Designing a small binder for CheW

The target is CheW, a bacterial coupling protein in chemotaxis signalling. Its site is an exposed strand edge flanked by hydrophobic side chains and several arginines.

Target sequence: MKSVIFTLGDKEYGVDISEVREVIRLRPITRIPDTADFVEGVISLRGKVVPLINLRVRLGMDKTVLPKTGRIIITRVDSHSVGVIVDSVADVVSLDQASVTPPDEMLKDAEYLVGVARIGERLIIMTDIGKLLRGDIGSHIKKVHDRVEIRKKE

Starting binder, 73 residues: SALEILKKLGALPFLKLLAEILEDIEEDDDEYGVTQRIKNGEYLWVRLFKDKNGDWYVKFKYNGKTYTEKINQ

Here is the predicted structure of the unmutated complex.
């Protein structure tokens, strides 16, 4: 399976390439008031409004200024495009699924955590970004999308 | 050419999208990545990048071989 590798802080994460549509540089973000803290705002992508999730905040990591090297991973959840802000996108790798070690018992409750893969000295935290974006985050994304669509119709 | 290889692989959706992407790219952008499913169900990682002269290129890997081509506008 092919995985897109991205970073948050000093750690590398992987997501199945089938969950990724596009990867773009950060662009101007329009903040939406009264949203959850992990909702950074929205961007325009070819005339469509795409909500952005700050993945550092979603995962409970320290808040930081969005790096200029930051990237947006565009994915689709159900019928909606969603962007996930990450520190960088490194490369695309091929992984044997048998090489992914399942999470230990202490981490089982993280639904989005698939396991850990090793590539030489690199440890890659494999994630299911669809699960990460569907639960509680999905309802917040839907609210943001609906609020923006109502304004455009006015 | 790389674009001809993409056509043969059934990547017509990416070829239709290419002009739209280039029109949407911000002035400061020098990189864009797109995943593209091809005829055999495999996913390609197709990169667009701009060199020092401001010229855009497409790049992807297929069957262990790397293809790169300058995009003519």
């Amino acid at each position: 399976m092919k995985s897109v590798i991205f970073t948050l802080g000093d750690k590398e994460y992987g997501v199945d390439i089938s969950e990724v549509r596009e990867v773009i540089r950060l662009r101007p973000i329009t903040r939406i008031p009264d949203t959850a803290d992990f909702v950074e705002g929205v961007i325009s992508l070819r005339g469509k409004v795409v909500p952005l999730i700050n993945l550092r905040v979603r995962l409970g990591m320290d808040k930081t200024v969005l790096p200029k090297t930051g990237r947006i991973i565009i994915t689709r959840v159900d019928s909606h495009s969603v962007g996930v802000i990450v520190d960088s996108v490194a490369d695309v790798v091929s992984l044997d699924q048998a090489s992914v070690t399942p999470p230990d018992e202490m981490l089982k409750d993280a639904e989005y955590l698939v396991g850990v893969a090793r590539i030489g000295e690199r440890l890659i935290i494999m994630t299911d970004i669809g699960k990460l974006l569907r639960g509680d985050i999905g309802s917040h994304i839907k609210k943001v999308h609906d609020r923006v669509e109502i304004r455009k119709k006015e | 050419s790389a674009l001809e290889i993409l056509k043969k692989l059934g990547a017509l959706p990416f070829l239709k999208l290419l002009a739209e992407i280039l029109e949407d790219i911000e002035e400061d952008d020098d990189e864009y990545g797109v995943t593209q499913r091809i005829k055999n169900g495999e996913y390609l990682w197709v990169r667009l990048f701009k060199d020092k002269n401001g010229d855009w290129y497409v790049k992807f890997k297929y069957n262990g071989k790397t293809y790169t081509e300058k995009i003519n506008q």

All structures and outcomes here are computed, with a predicted interface standing in for any measurement. Each variant is built on and compared with the baseline, the best design up to that point. Changes are always in the binder.

1. The change is L to K at position 17, in helix 2, where leucine rests against target R46. Where does this variant stand in predicted binding? Level with the baseline, which stays. The lysine sits near the like charge of target R21, and binder D24 loses its salt bridge to target R27. Binder E26 and D29 pick up that arginine, perhaps compensating.

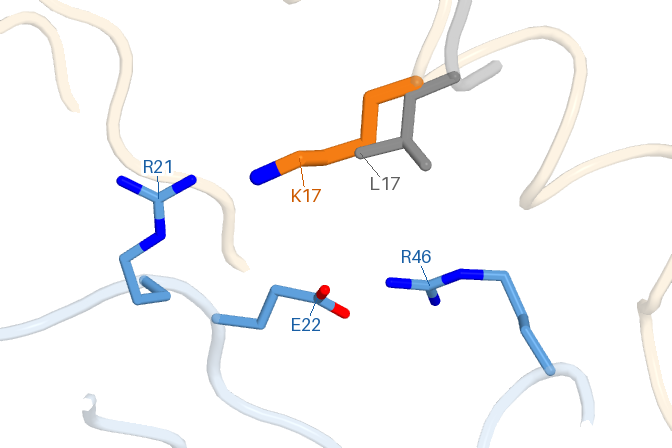
L to K at position 17 near target R21, E22 and R46, with the old side chain gray, the new one orange and target residues blue. In every panel, a dashed line is a polar contact in that particular model; the description keeps to bonds found in a majority of the models.

2. Helix 2 residue D24 forms a salt bridge with target R27 and packs against target R46. What happens to predicted binding with D to P at position 24? It gets much weaker, and the model cannot place the binder reliably. Proline removes the charge and probably distorts the helix.

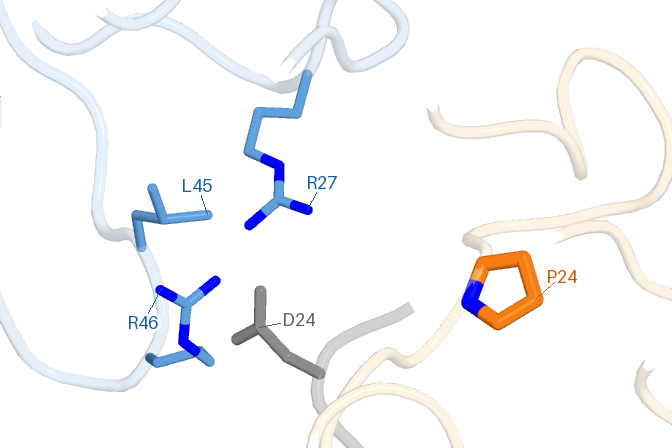
D to P at position 24, overlaid on the baseline pose near target R27, L45 and R46.

3. Loop residue E26 only grazes target R27. Is predicted binding up, down or flat after E to Y at position 26? Far down, with no dependable pose. So light a contact does not explain the drop, though an aromatic ring may suit this loop poorly.

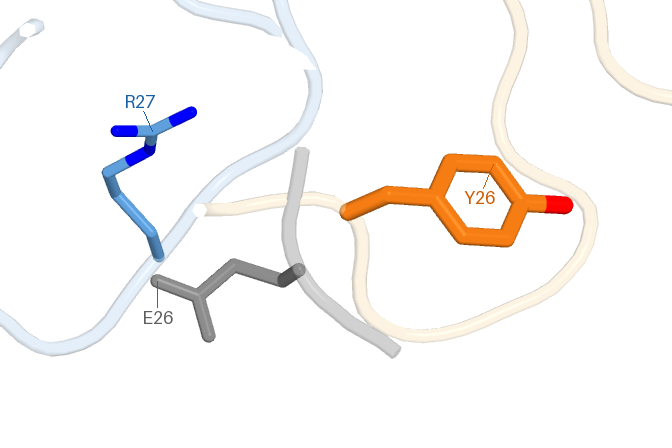
E to Y at position 26, overlaid on the baseline pose beside target R27.

4. L12, in helix 2, has no lasting contact with the target. Would L to Q at position 12 help or hurt the predicted interaction? It helps, and this variant becomes the baseline. Glutamine makes no lasting contact either. Elsewhere, binder I21 settles against target R46 and binder E26 and D29 pair with target R27, while binder Y32 loses bonds to target E22 and R46. The benefit seems indirect, perhaps from how the helix sits.

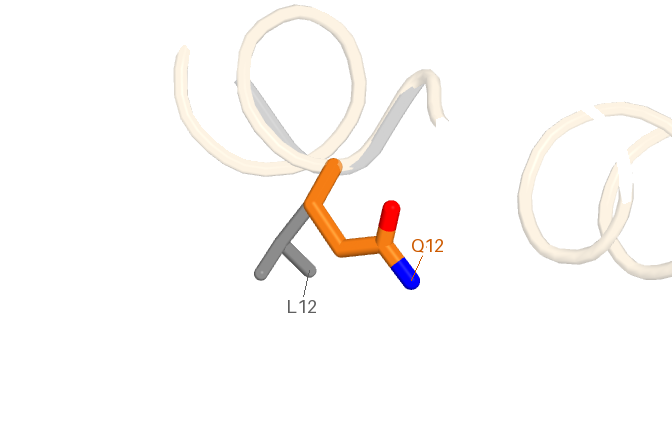
L to Q at position 12, with no target residue close enough to draw.

5. Loop residue D30 lies against target R25 and forms a salt bridge with it. Does D to E at position 30 make a weaker predicted binder? No, an equivalent one, and the baseline stays. The longer acid hardly reaches target R25, but binder D29 now bonds to that residue's backbone and binder E27 pairs with target R27. This acidic loop apparently can trade partners.

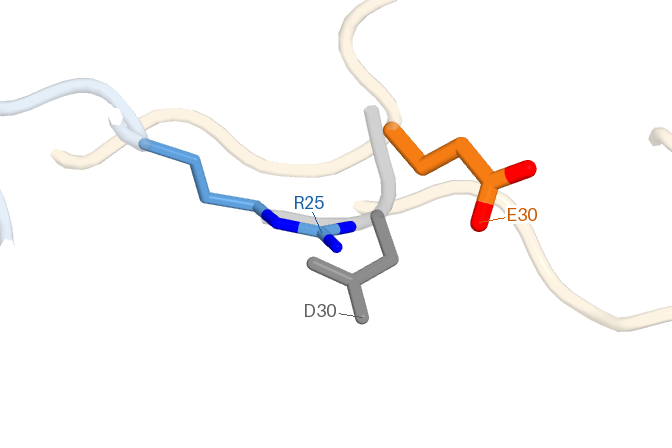
D to E at position 30 beside target R25.

6. This variant combines D to E at position 24 with Y to E at position 43. D24 packs against target R46 and bonds to its backbone. Y43, in strand 2, covers target I17 and S18, and its backbone bonds to target K2. Where does predicted binding stand? Far behind the baseline. The pose shifts, and both glutamates merely brush the target. An acid is probably a poor substitute for a ring over isoleucine, but either change could be responsible.

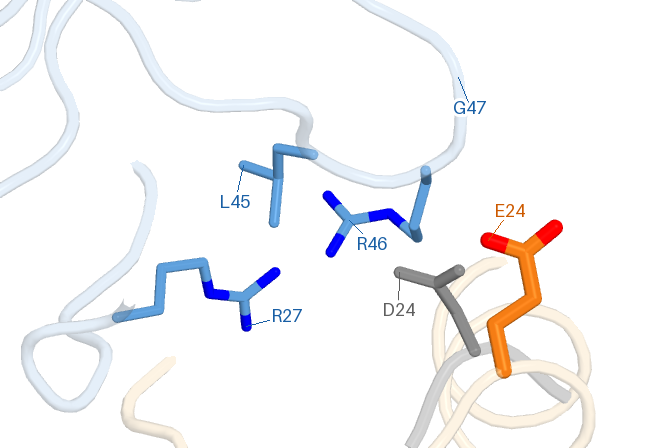
D to E at position 24 near target R27, L45, R46 and G47.

7. In the baseline, E26 forms a salt bridge with target R27. What happens to predicted binding with E to K at position 26? Very little, and the baseline stays. The bridge disappears, while binder Y32 gains a hydrogen bond to target R27 and the backbone of binder D28 gains one to target R25. A negative charge here appears dispensable in this design.

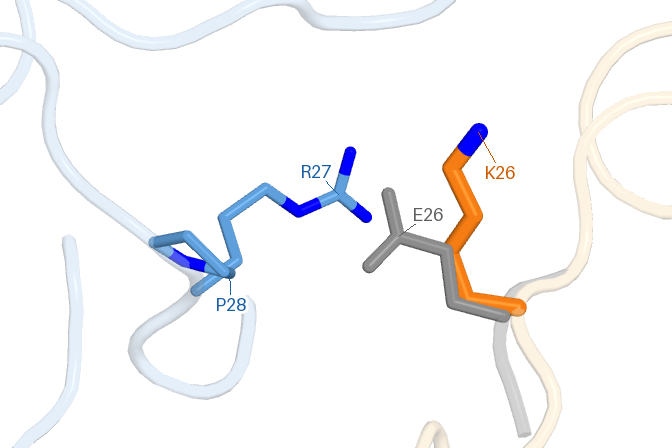
E to K at position 26 near target R27 and P28.

8. I21, in helix 2, leans on target R46. Is predicted binding up, down or flat after I to E at position 21? Sharply down, and no convincing complex emerges. An acid might seem a natural partner for arginine, but isoleucine may be needed to pack against its hydrocarbon stem or to support the binder's fold.

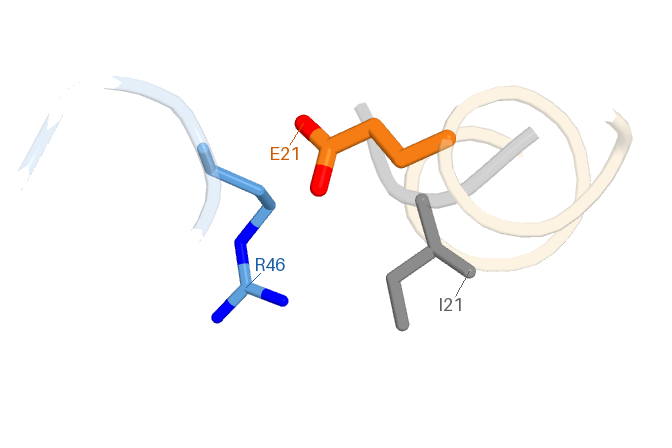
I to E at position 21 beside target R46.

9. G33, in strand 1, pairs backbone to backbone with target V23. Would G to E at position 33 help or hurt the predicted interaction? It helps, giving a new baseline. The backbone bond persists, and binder Y32 regains its bonds to target E22 and R46, although binder E26 and D29 release target R27. Glutamate adds no contact of its own, so replacing flexible glycine may simply steady the strand.

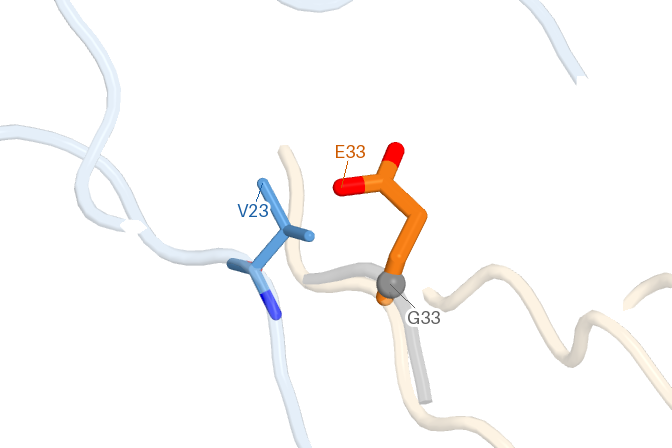
G to E at position 33 beside target V23.

10. D24 now bridges to target R27, packs against target R46 and bonds to the backbone of that second arginine. Does D to A at position 24 make a weaker predicted binder? Yes, a weaker one. Alanine keeps only the packing, and binder Y32 loses its hydrogen bonds too. New salt bridges from binder D29 and E31 evidently do not make up for the missing carboxylate.

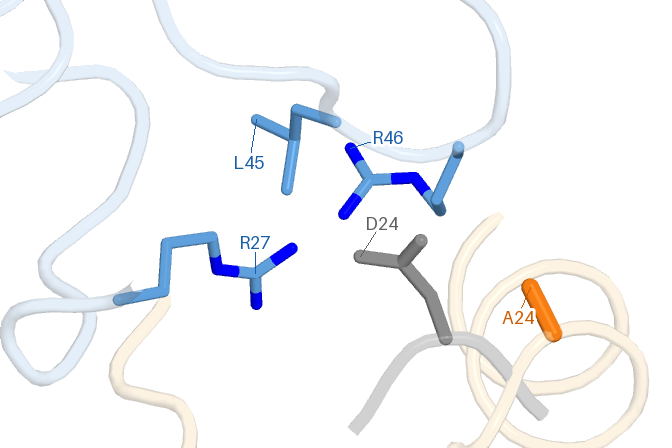
D to A at position 24 near target R27, L45 and R46.

11. Next is D to E at position 24 alone, replacing the same aspartate that holds target R27 and R46. Where does predicted binding stand? Behind the baseline. Glutamate keeps the charge yet, like alanine, retains only the packing, so aspartate's shorter reach seems to matter. The larger drop in variant 6 suggests that losing binder Y43 adds harm, though that baseline differs.

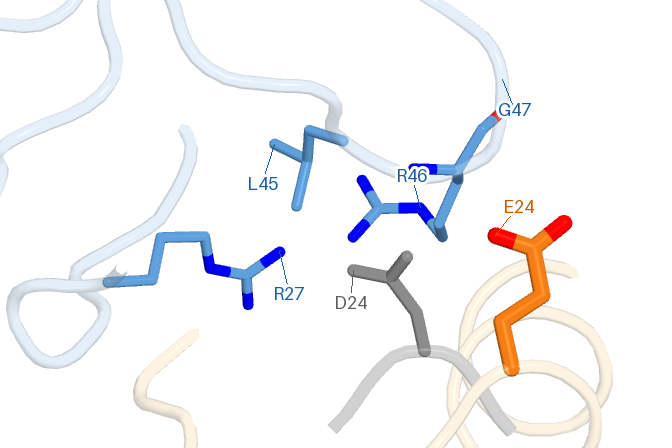
D to E at position 24 near target R27, L45, R46 and G47.

12. Strand 1 takes Y to R at position 32 and E to A at position 33. Y32 hydrogen bonds to target E22 and R46 and packs against target E22 and I24, while E33 pairs with the backbone of target V23. What happens to predicted binding? It improves, and both changes enter the baseline. Arginine forms a salt bridge with target E22 and still lies on target I24, while alanine keeps the backbone bond. Binder V34 gains packing on target E22, and binder E26 re-engages target R27. These gains plausibly outweigh repulsion from target R27 and R46, but neither change can be credited alone.

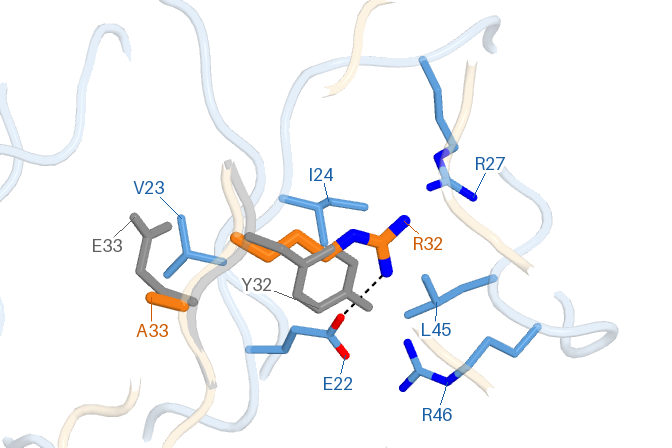
Y to R at position 32 and E to A at position 33 near target E22, V23, I24, R27 and R46.

13. N72, in the binder's tail, makes no consistent target contact. Is predicted binding up, down or flat after N to P at position 72? Flat, so the baseline stays. Proline is also clear of the interface, which probably explains the tolerance.

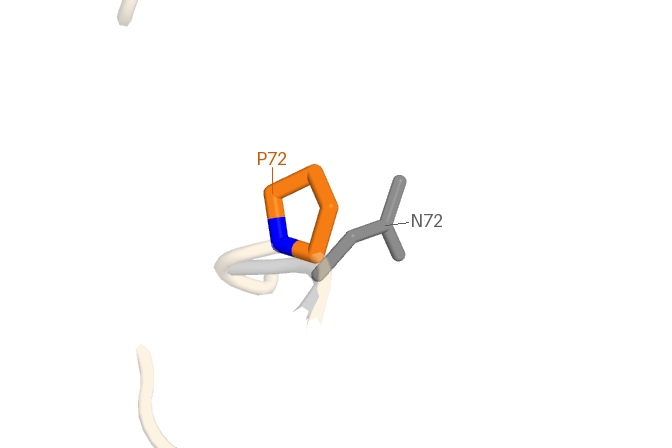
N to P at position 72, with no target residue close enough to draw.

14. This variant pairs E to D at position 31 with L to W at position 44. E31, in strand 1, skims target R25 and R71, and L44, in strand 2, skims target I17. Would the pair help or hurt the predicted interaction? It hurts badly. Aspartate gains a salt bridge to target R71, but tryptophan adds little contact. Binder Y43 loses its bond to target K2, and binder L17 leaves target R46. The bulky ring may disturb its neighbours, though the two effects cannot be separated.

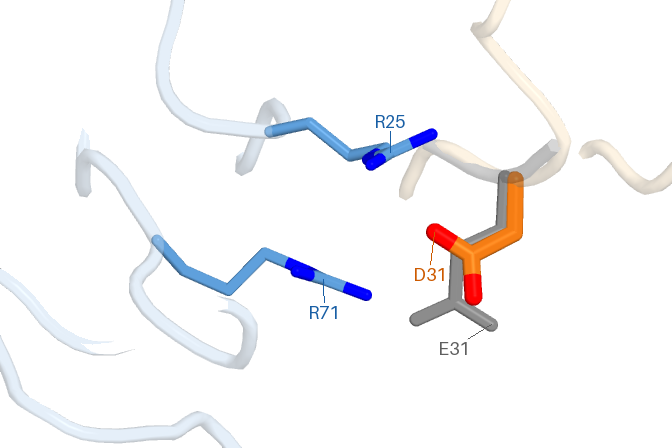
E to D at position 31 near target R25 and R71.

15. E26 now packs against target R27 as well as bridging to it. Does E to N at position 26 make a weaker predicted binder? Yes, far weaker, with no trustworthy pose. Lost charge is an incomplete explanation, since lysine is tolerated in an earlier baseline. The loop may prefer long, flexible, charged side chains to asparagine or tyrosine.

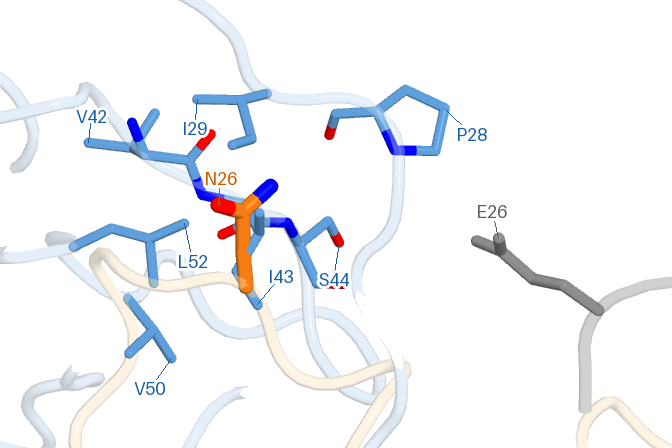
E to N at position 26, overlaid on the baseline pose with target P28, I29, V42, I43 and S44.

16. The changes are E to Y at position 31 and Y to L at position 43. E31 lightly touches target R25 and R71, while Y43 covers target I17 and S18 and bonds to target K2. Where does predicted binding stand? Far behind the baseline, with the binder's placement uncertain. Removing an acid near arginines or a ring from the hydrophobic surface could each account for it.

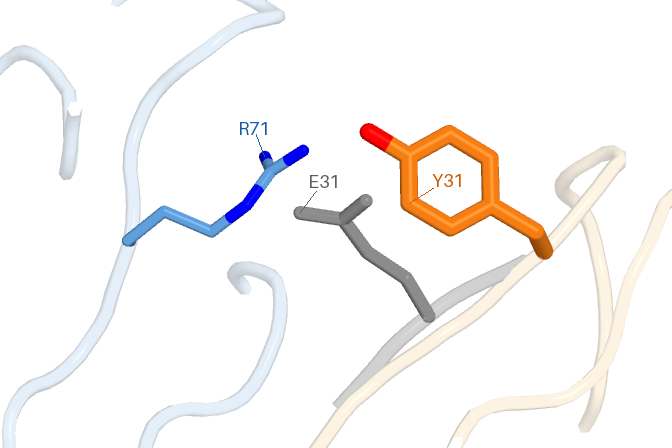
E to Y at position 31, overlaid on the baseline pose beside target R71.

17. Here D to A at position 28 comes with V to A at position 34. Loop residue D28 just reaches target R25, and V34, in strand 1, rests on target E22. What happens to predicted binding? It falls steeply, and the model settles on no reliable pose. Alanine may leave the loop or strand less well supported, but which change matters is unresolved.

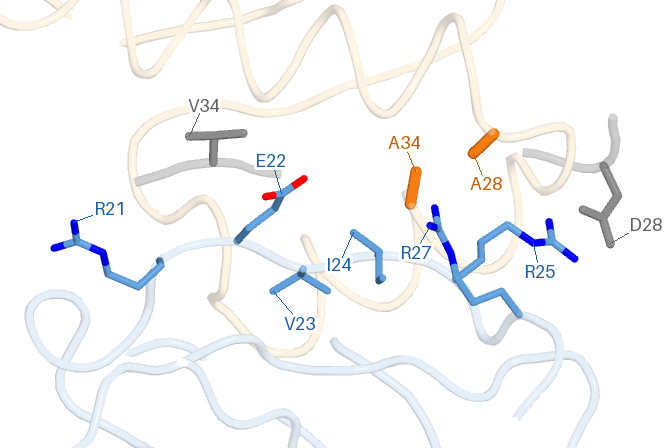
D to A at position 28 and V to A at position 34, overlaid on the baseline pose along target R21 to R25 and R27.

18. This variant has A to W at position 33 and W to L at position 45. A33 pairs with the backbone of target V23, and W45, in strand 2, covers target V4, I17, V23, V89 and V92. Is predicted binding up, down or flat? Flat, and the baseline stays. Leucine holds only target V92, but the new tryptophan keeps the backbone bond and spreads over target V23, V89, D91 and V92. One ring seems to stand in for the other.

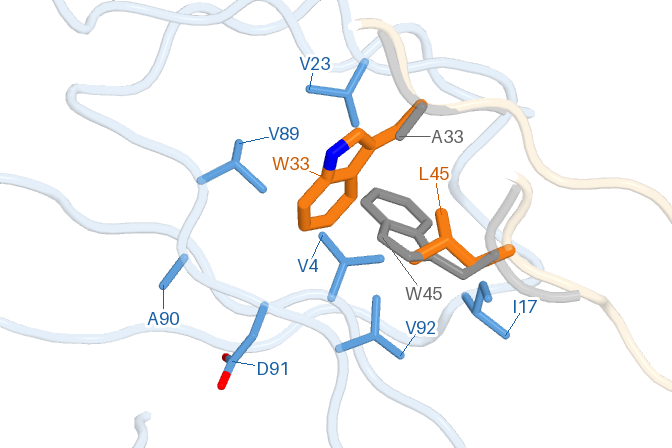
A to W at position 33 and W to L at position 45 near target V4, I17, V23, V89 and V92.

The best design overall is variant 12, which carries L to Q at position 12, Y to R at position 32 and, by way of glutamate, G to A at position 33. It has a confidently modelled interface and is predicted to bind far better than the start.

Final sequence: SALEILKKLGAQPFLKLLAEILEDIEEDDDERAVTQRIKNGEYLWVRLFKDKNGDWYVKFKYNGKTYTEKINQ

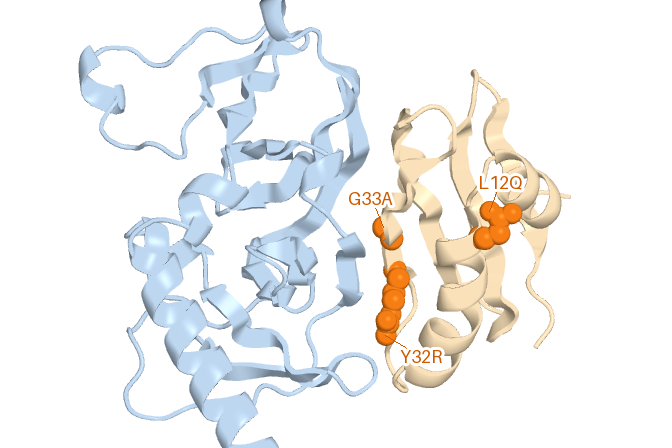
The final complex, with the target pale blue, the binder pale orange and side chains that differ from the start as orange spheres.

The predictions favor a binder strand that pairs through positions 33 and 35 with the backbone of target V23 and R21, preferably without glycine at 33. Beside it, they favor arginine at 32, facing target E22 and tested only together with alanine at 33. The hydrophobic patch around target V23 and V92 suits a large aromatic, at binder position 45 or possibly 33, and the best design keeps tyrosine at 43 over target I17.

At target R27 and R46, the predictions favor aspartate specifically at binder position 24, with isoleucine at 21. Glutamine is preferred to leucine at 12, apparently for indirect reasons. The acidic loop facing target R25 and R27 tolerates some exchange of salt bridges. Changes to avoid are proline, alanine or glutamate at 24, glutamate at 21, and tyrosine or asparagine at 26. Positions 28, 31, 34, 43 and 44 call for caution, as their large predicted losses all come from paired changes.